A glutamate sits among the isoleucines and leucines of a helix in the target, a phage related protein from Bartonella. The binder is a nanobody, numbered sequentially along its chain, as is the target. All structures and binding outcomes here are computed predictions, not measurements.

Target sequence: MKADMDKIIREEARLIILKGLACERSETLSSAMIERLLYSYGIRRDRDFVHNELSWMEDQGAVTLKQMGSVFLRR

Starting nanobody: QVQLVESGGGLVQPGGSLRLSCAASRSVSSFLLVGWYRQAPGKERESVASHYITGRTDYADSVKGRFTISRDNAKNTVYLQMNSLKPEDTAVYYCTTLSASEDSSSWGQGTQVTVSS

This is the structural model for those sequences.
């Protein structure tokens, strides 16, 4: 059950991040803004969790990461 | 600890409808997932419908198009609308929640649904 919970959290976090990016005119969010967005949904995970999810999403071609912590939607 | 109380079960003819309710002791808007499972005699418990905090829903293939999950945050209640019921839907139906902030799940005691001529 705990492993299933972690999977659900990761999947929902990714969807929240994509929806947040799609709602921004620039299609850009900072990692700090993403952390706060996840907190508003009760996903209270640390910076490492956020960075790990963003790295995974970049590997899948969904987003682009910059050195300054900005995240861009990728088409 | 959240308390969940299911209601709305009963005996119904094939093709009929029932609406199950699940009253929660506190806000359902903060749960990562609210959902319904069922267990028929001699079978494993199976997921029926899930409603995620993002608004997405999942249904078992056997109930797609017939069942609809919803929540009413004002009443702290989760619903399962069951249409076009079949004898195969006969089971005890359980309400469940998952909380990300508490890293826990909760279950109700269940409500019996019997679909029979």
């Amino acid at each position: 059950m705990k492993a299933d919970m972690d999977k659900i959290i990761r999947e929902e976090a990714r969807l929240i991040i994509l929806k947040g990016l799609a709602c921004e005119r620039s299609e850009t969010l900072s990692s700090a803004m993403i952390e706060r967005l996840l907190y508003s949904y009760g996903i209270r995970r640390d910076r490492d969790f956020v960075h790990n999810e963003l790295s995974w999403m970049e590997d899948q071609g969904a987003v682009t990461l910059k050195q300054m912590g900005s995240v861009f939607l990728r088409r | 600890q959240v308390q969940l109380v299911e209601s709305g079960g009963g005996l119904v003819q094939p093709g009929g409808s029932l609406r199950l309710s699940c009253a929660a002791s506190r806000s359902v808007s903060s749960f990562l997932l609210v959902g319904w499972y069922r267990q028929a005699p001699g079978k494993e418990r199976e997921s029926v419908a899930s409603h995620y905090i993002t608004g997405r829903t999942d249904y078992a293939d056997s109930v797609k198009g017939r069942f609809t999950i919803s929540r009413d945050n004002a009443k702290n209640t989760v619903y399962l609308q069951m249409n076009s019921l079949k004898p195969e839907d006969t089971a005890v139906y359980y309400c469940t929640t998952l909380s990300a902030s508490e890293d826990s799940s909760s279950w109700g005691q269940g409500t019996q649904v019997t679909v029979s001529s």

That glutamate is the target's E12. In the starting design, the binder's T54 hydrogen-bonds to it through both backbone and side chain, and the binder's R56 forms salt bridges with it and its neighbour E11. The binder's L32, L98 and A100 cover a hydrophobic strip made of the target's M5, I8 and I9.

Round 1 tries L33->F in CDR1, where the leucine only grazes the target's I8. Should this mutation be made, recognition of the target is predicted to deteriorate. No reliable binding geometry emerges, perhaps because the ring fits poorly in this arrangement of the loops.

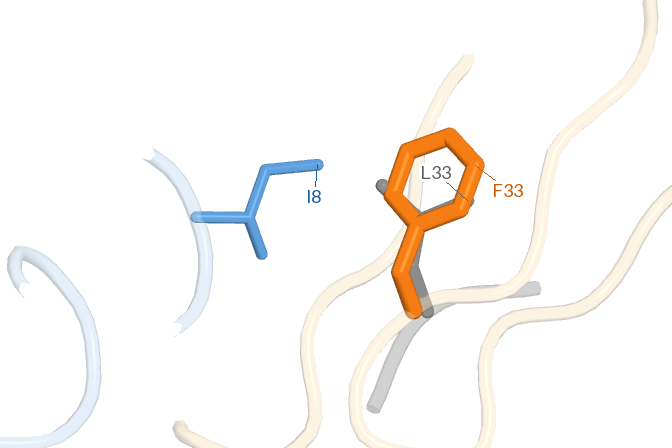
L33->F beside the target's I8, with the old side chain gray, the new one orange and the target blue. Only one of the repeated predictions is pictured each time, with dashes for its possible hydrogen bonds; a bond that most other predictions lack is treated as absent in the text.

Round 2 tries R56->K in CDR2, replacing the arginine paired with the target's E11 and E12. The predicted effect is a far looser hold, and the binder cannot be placed with confidence. Lysine keeps the charge, so arginine's broad, hydrogen-bonding guanidinium group probably matters too.

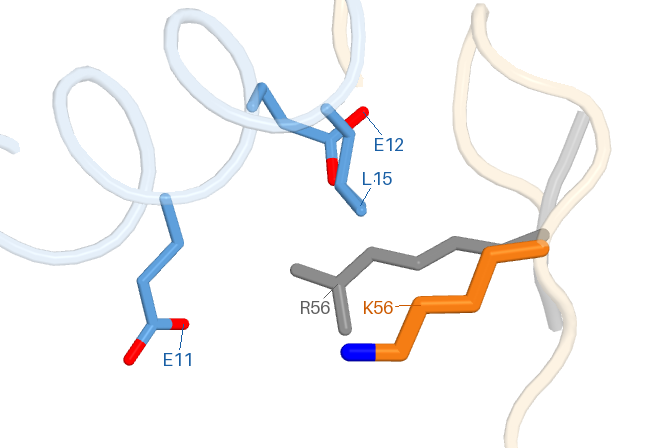
R56->K with the target's E11, E12 and L15.

Round 3 tries L98->F in CDR3, where the leucine rests on the target's M5. When it is applied, modelled contact with the target strengthens, and this becomes the best design so far. The phenylalanine reaches the target's I9 as well as M5, and the binder's L33 now also meets M5. The larger ring seems to cover the hydrophobic strip more fully.

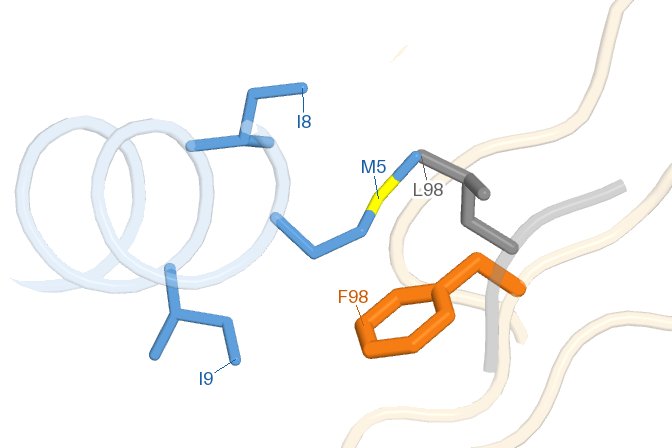
L98->F with the target's M5, I8 and I9.

Round 4 tries I53->P in CDR2, where the isoleucine leans on the target's Y41. Should it be made, recognition is expected to deteriorate sharply. The complex is left uncertain, possibly because proline constrains the loop in a way its present neighbours cannot absorb.

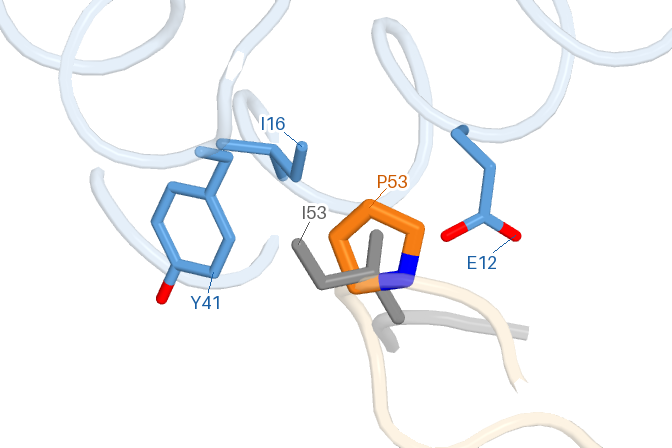
I53->P with the target's E12, I16 and Y41.

Round 5 pairs L33->F with S101->I in CDR3. The leucine touches the target's M5, while the serine lies against the target's G42 and R44, sharing a backbone hydrogen bond with G42. The predicted effect is a looser hold. The isoleucine keeps the serine's contacts, but the phenylalanine finds no lasting partner. Together with round 1, this suggests the ring is unsuited to this pose.

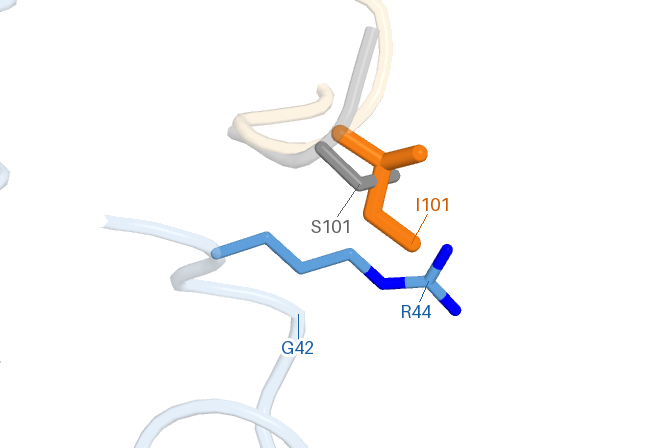
S101->I with the target's G42 and R44.

Round 6 tries F31->L at a CDR1 position with no consistent target contact. When it is applied, predicted binding persists about unchanged, and the mutation is not kept. The leucine also stays clear of the target, which probably explains the indifference.

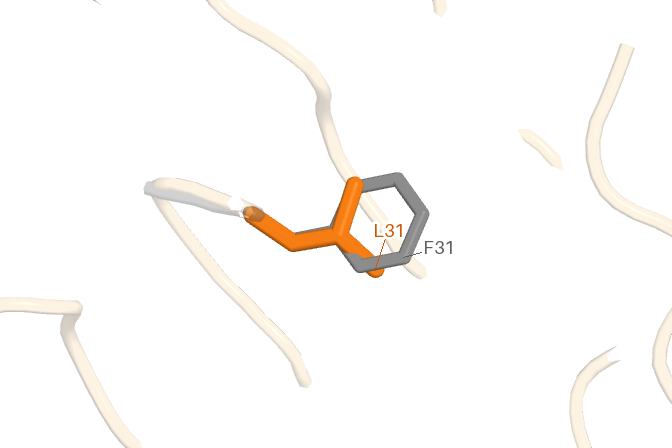
F31->L, with no target residue close enough to be drawn.

Round 7 tries Y52->P in CDR2, where the tyrosine covers the target's I8 and E12. Should it be made, recognition is predicted to deteriorate severely. No dependable pose remains, and a likely cause is that proline distorts the backbone leading to the binder's T54.

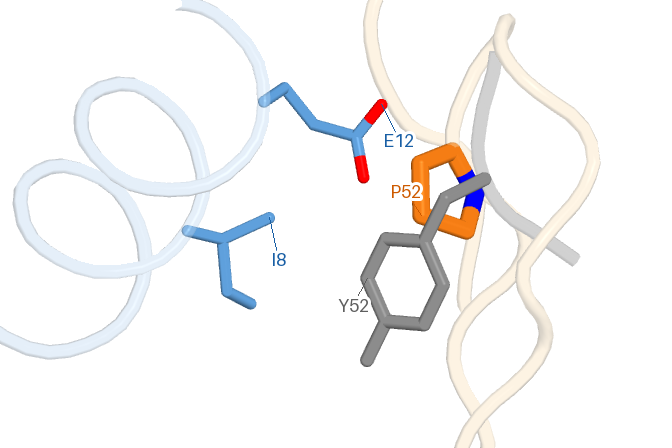
Y52->P with the target's I8 and E12.

Round 8 combines Y52->A, I53->P and D58->P in CDR2. The tyrosine touches the target's I8 and E12, the isoleucine touches its Y41, and the aspartate has no regular partner. The predicted effect is a tighter hold, and all three mutations enter the best design so far.

The pose shifts: the binder's A52 and P53 both meet the target's E12, and P58 brushes its I8. In CDR1, F31 gains the target's Y41 and L33 gains its I8 and I9, while L32 loses its I9, E12 and I43. Removing the bulky tyrosine may allow a loop shape that accepts the proline disfavored in round 4, but no single mutation can take the credit.

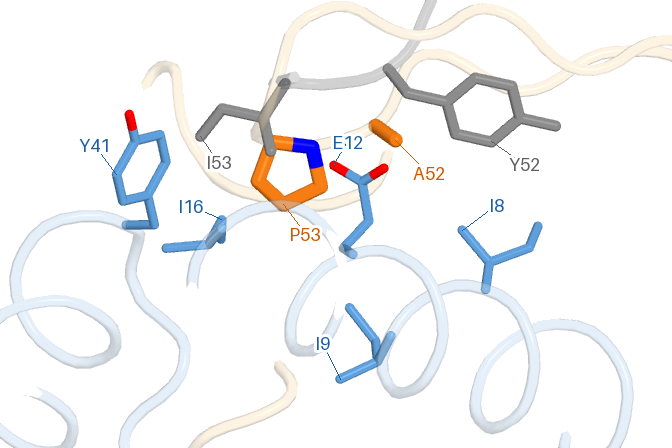
I53->P and Y52->A with the target's I8, I9, E12, I16 and Y41.

Round 9 combines S50->D and R56->N in CDR2. The serine grazes the target's I8, and the arginine pairs with its E11 and E12 while resting on L15. When both are applied, modelled contact weakens greatly, leaving no trustworthy pose. Removing a positive charge and adding a negative one probably suits these glutamates badly, though the two effects cannot be separated.

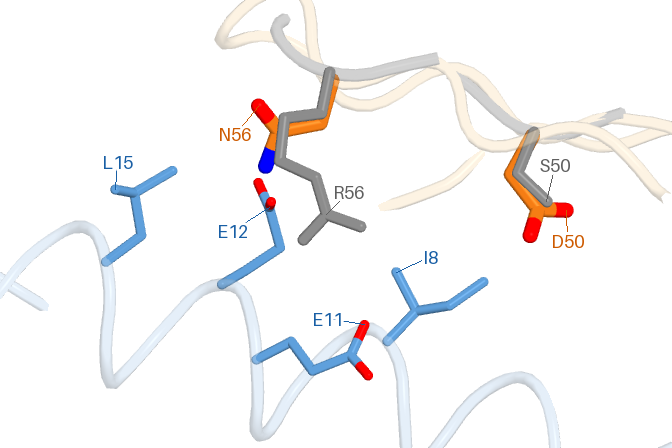
R56->N and S50->D, laid onto the earlier pose, with the target's I8, E11, E12 and L15.

Round 10 tries A100->Y in CDR3. The alanine touches the target's I9 and hydrogen-bonds through its backbone to the target's R45. Should this mutation be made, recognition is expected to deteriorate greatly. The tyrosine lies against the target's I43 and R45 and hydrogen-bonds to the latter, but leaves I9. The binder's Y37 loses its contacts with the target's M1 backbone and M5, and the binder's S101 loses its bond to the target's G42. The added bulk appears to lever neighbouring contacts apart.

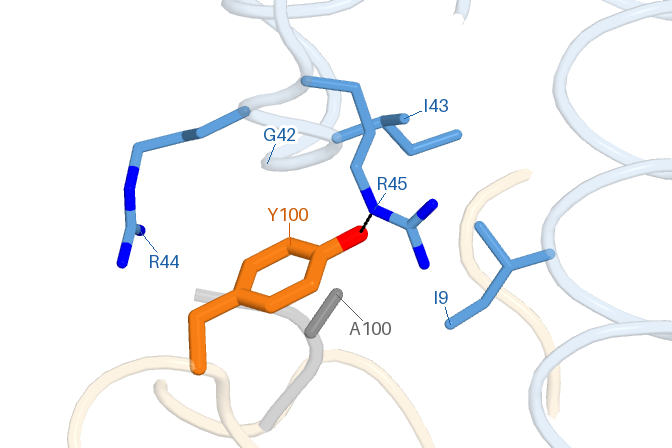
A100->Y, with the old binder laid onto the new pose, near the target's I9, G42, I43, R44 and R45.

Round 11 combines T54->H in CDR2 with S101->Q and D103->E in CDR3. The threonine bonds to the target's E12 and touches its L15 and I16. The serine bonds to the target's backbone at G42 and R44, and the aspartate pairs with its K2 and R45, close to the like-charged D6. The predicted effect is a far looser hold, without a credible pose. Losing threonine's close fit at E12 is a plausible cause, but any of the three could contribute.

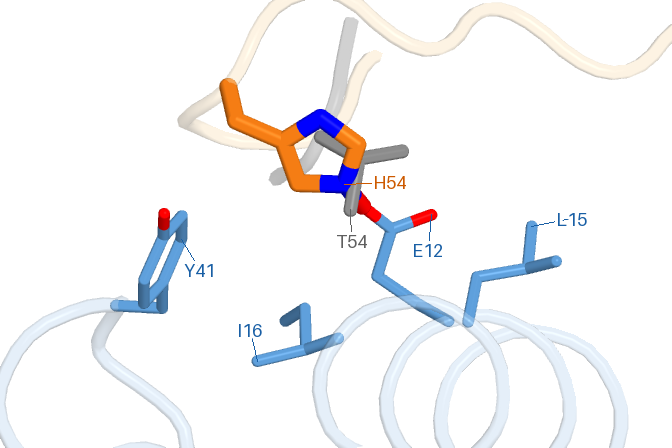
T54->H with the target's E12, L15, I16 and Y41.

Round 12 tries A52->G, where the alanine touches the target's E12. When it is applied, computed contact weakens sharply and the binder's placement becomes uncertain. Glycine removes the methyl group and probably makes CDR2 too flexible.

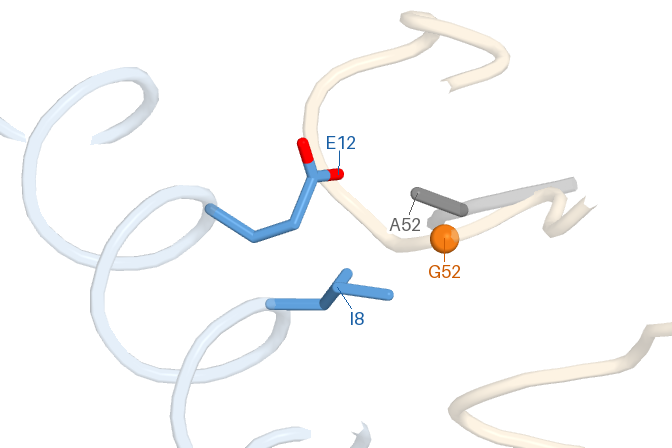
A52->G, laid onto the earlier pose, with the target's I8 and E12.

Round 13 pairs L33->F with S101->I. The leucine now lies on the target's M5, I8 and I9, and the serine bonds to its backbone at G42 and R44. Should both be made, recognition is predicted to improve, and they join the best design so far.

The phenylalanine keeps the leucine's partners and adds the target's E12 and I43, while the isoleucine meets its Y39, G42 and R44. The binder's F31 gains the target's G42, and the framework picks up the target's D4 while giving up some contacts with M1 and M5. The same pair loses in round 5, so the pose shift of round 8 has probably brought the ring over a surface it can cover.

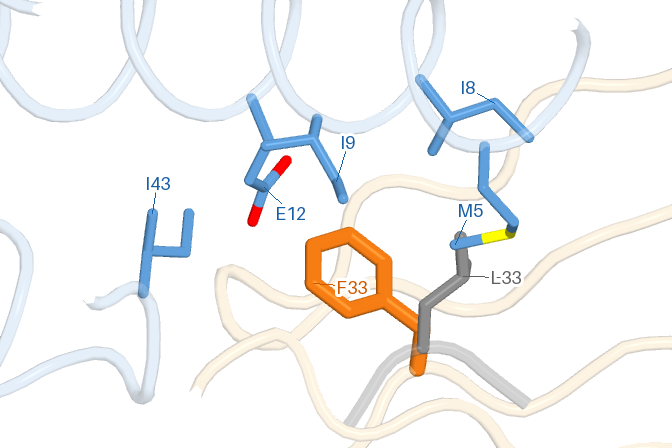
L33->F with the target's M5, I8, I9, E12 and I43.

Round 14 tries A52->P, replacing the alanine against the target's E12. The predicted effect is a far looser hold, with no settled pose. As in round 7, this position seems unable to accept proline's backbone restriction.

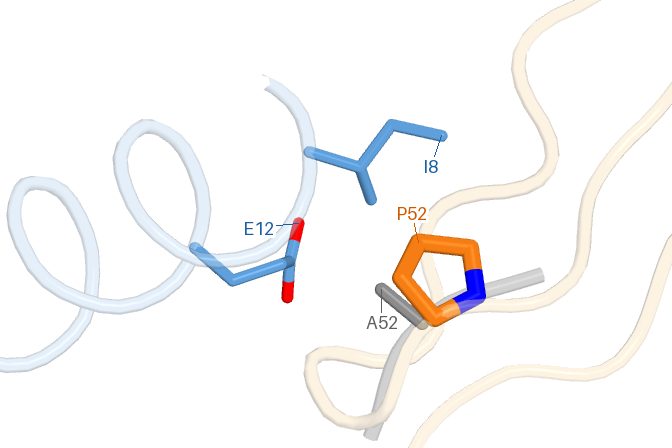
A52->P with the target's I8 and E12.

Round 15 combines T54->K and R56->N. The threonine bonds to the target's E12 amid its L15, I16 and Y41, and the arginine pairs with its E11 and touches L15. When both are applied, modelled contact weakens greatly and no convincing complex forms. The likely cost is losing the bonds to both glutamates, which lysine's charge apparently cannot replace.

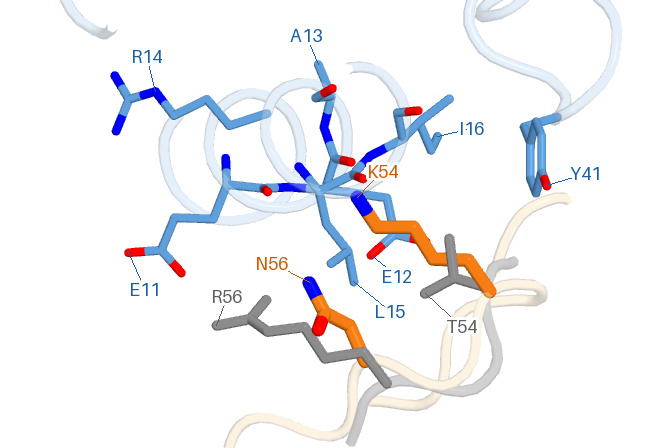
T54->K and R56->N, laid onto the earlier pose, with target residues including E11, E12, L15, I16 and Y41.

Round 16 tries F33->D, where the ring spans the target's M5, I8, I9, E12 and I43. Should it be made, recognition is predicted to deteriorate severely, and the binder cannot be reliably placed. Aspartate would bring a negative charge onto a hydrophobic patch beside E12, probably adding repulsion to the loss of packing.

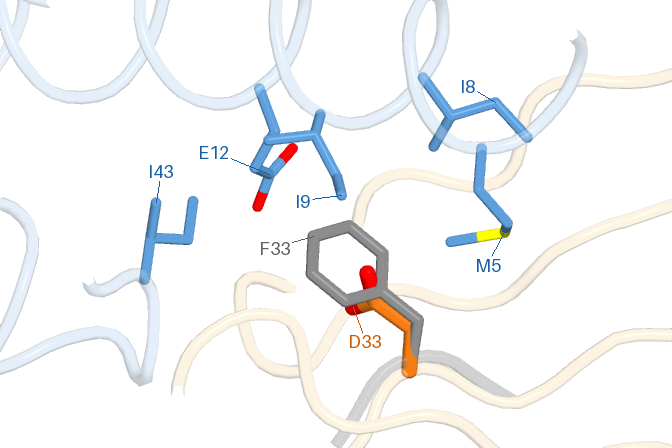
F33->D, laid onto the earlier pose, with the target's M5, I8, I9, E12 and I43.

The best design overall comes from round 13 and carries L33->F, Y52->A, I53->P, D58->P, L98->F and S101->I. It is predicted to bind far better than the starting design, with a confidently modelled interface.

Final nanobody: QVQLVESGGGLVQPGGSLRLSCAASRSVSSFLFVGWYRQAPGKERESVASHAPTGRTPYADSVKGRFTISRDNAKNTVYLQMNSLKPEDTAVYYCTTFSAIEDSSSWGQGTQVTVSS

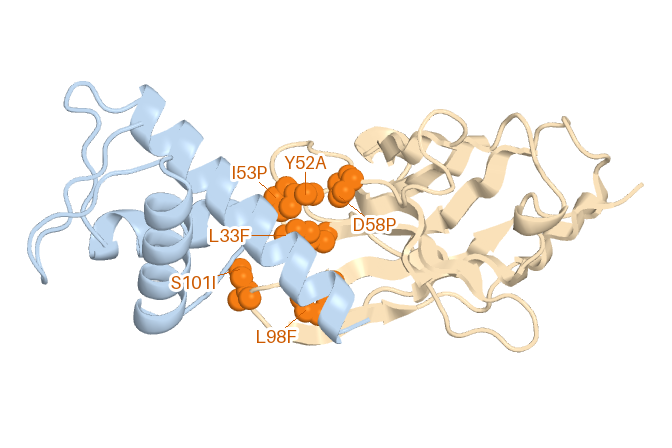
The whole final complex, with the target pale blue, the binder pale orange and the side chains that differ from the start as orange spheres.

The predictions favor a binder that satisfies the target's glutamates while covering the hydrophobic strip beside them. In CDR2, that means threonine at 54 to hydrogen-bond with the target's E12 and arginine at 56 to pair with its E11, supported by A52 and P53, which arrive together with P58. Over the target's M5, I8 and I9, they favor phenylalanine at binder positions 98 and 33, the latter only with the remodelled CDR2. Along the target's loop from G42 to R45, the favored binder has a small A100, an acidic D103 and, alongside F33, a hydrophobic I101.

They disfavor glycine or proline at binder position 52, lysine at 56, aspartate at 33, bulky tyrosine at 100, and combinations that replace T54 or R56. They also suggest that a mutation rejected in one pose is worth retesting once the pose moves.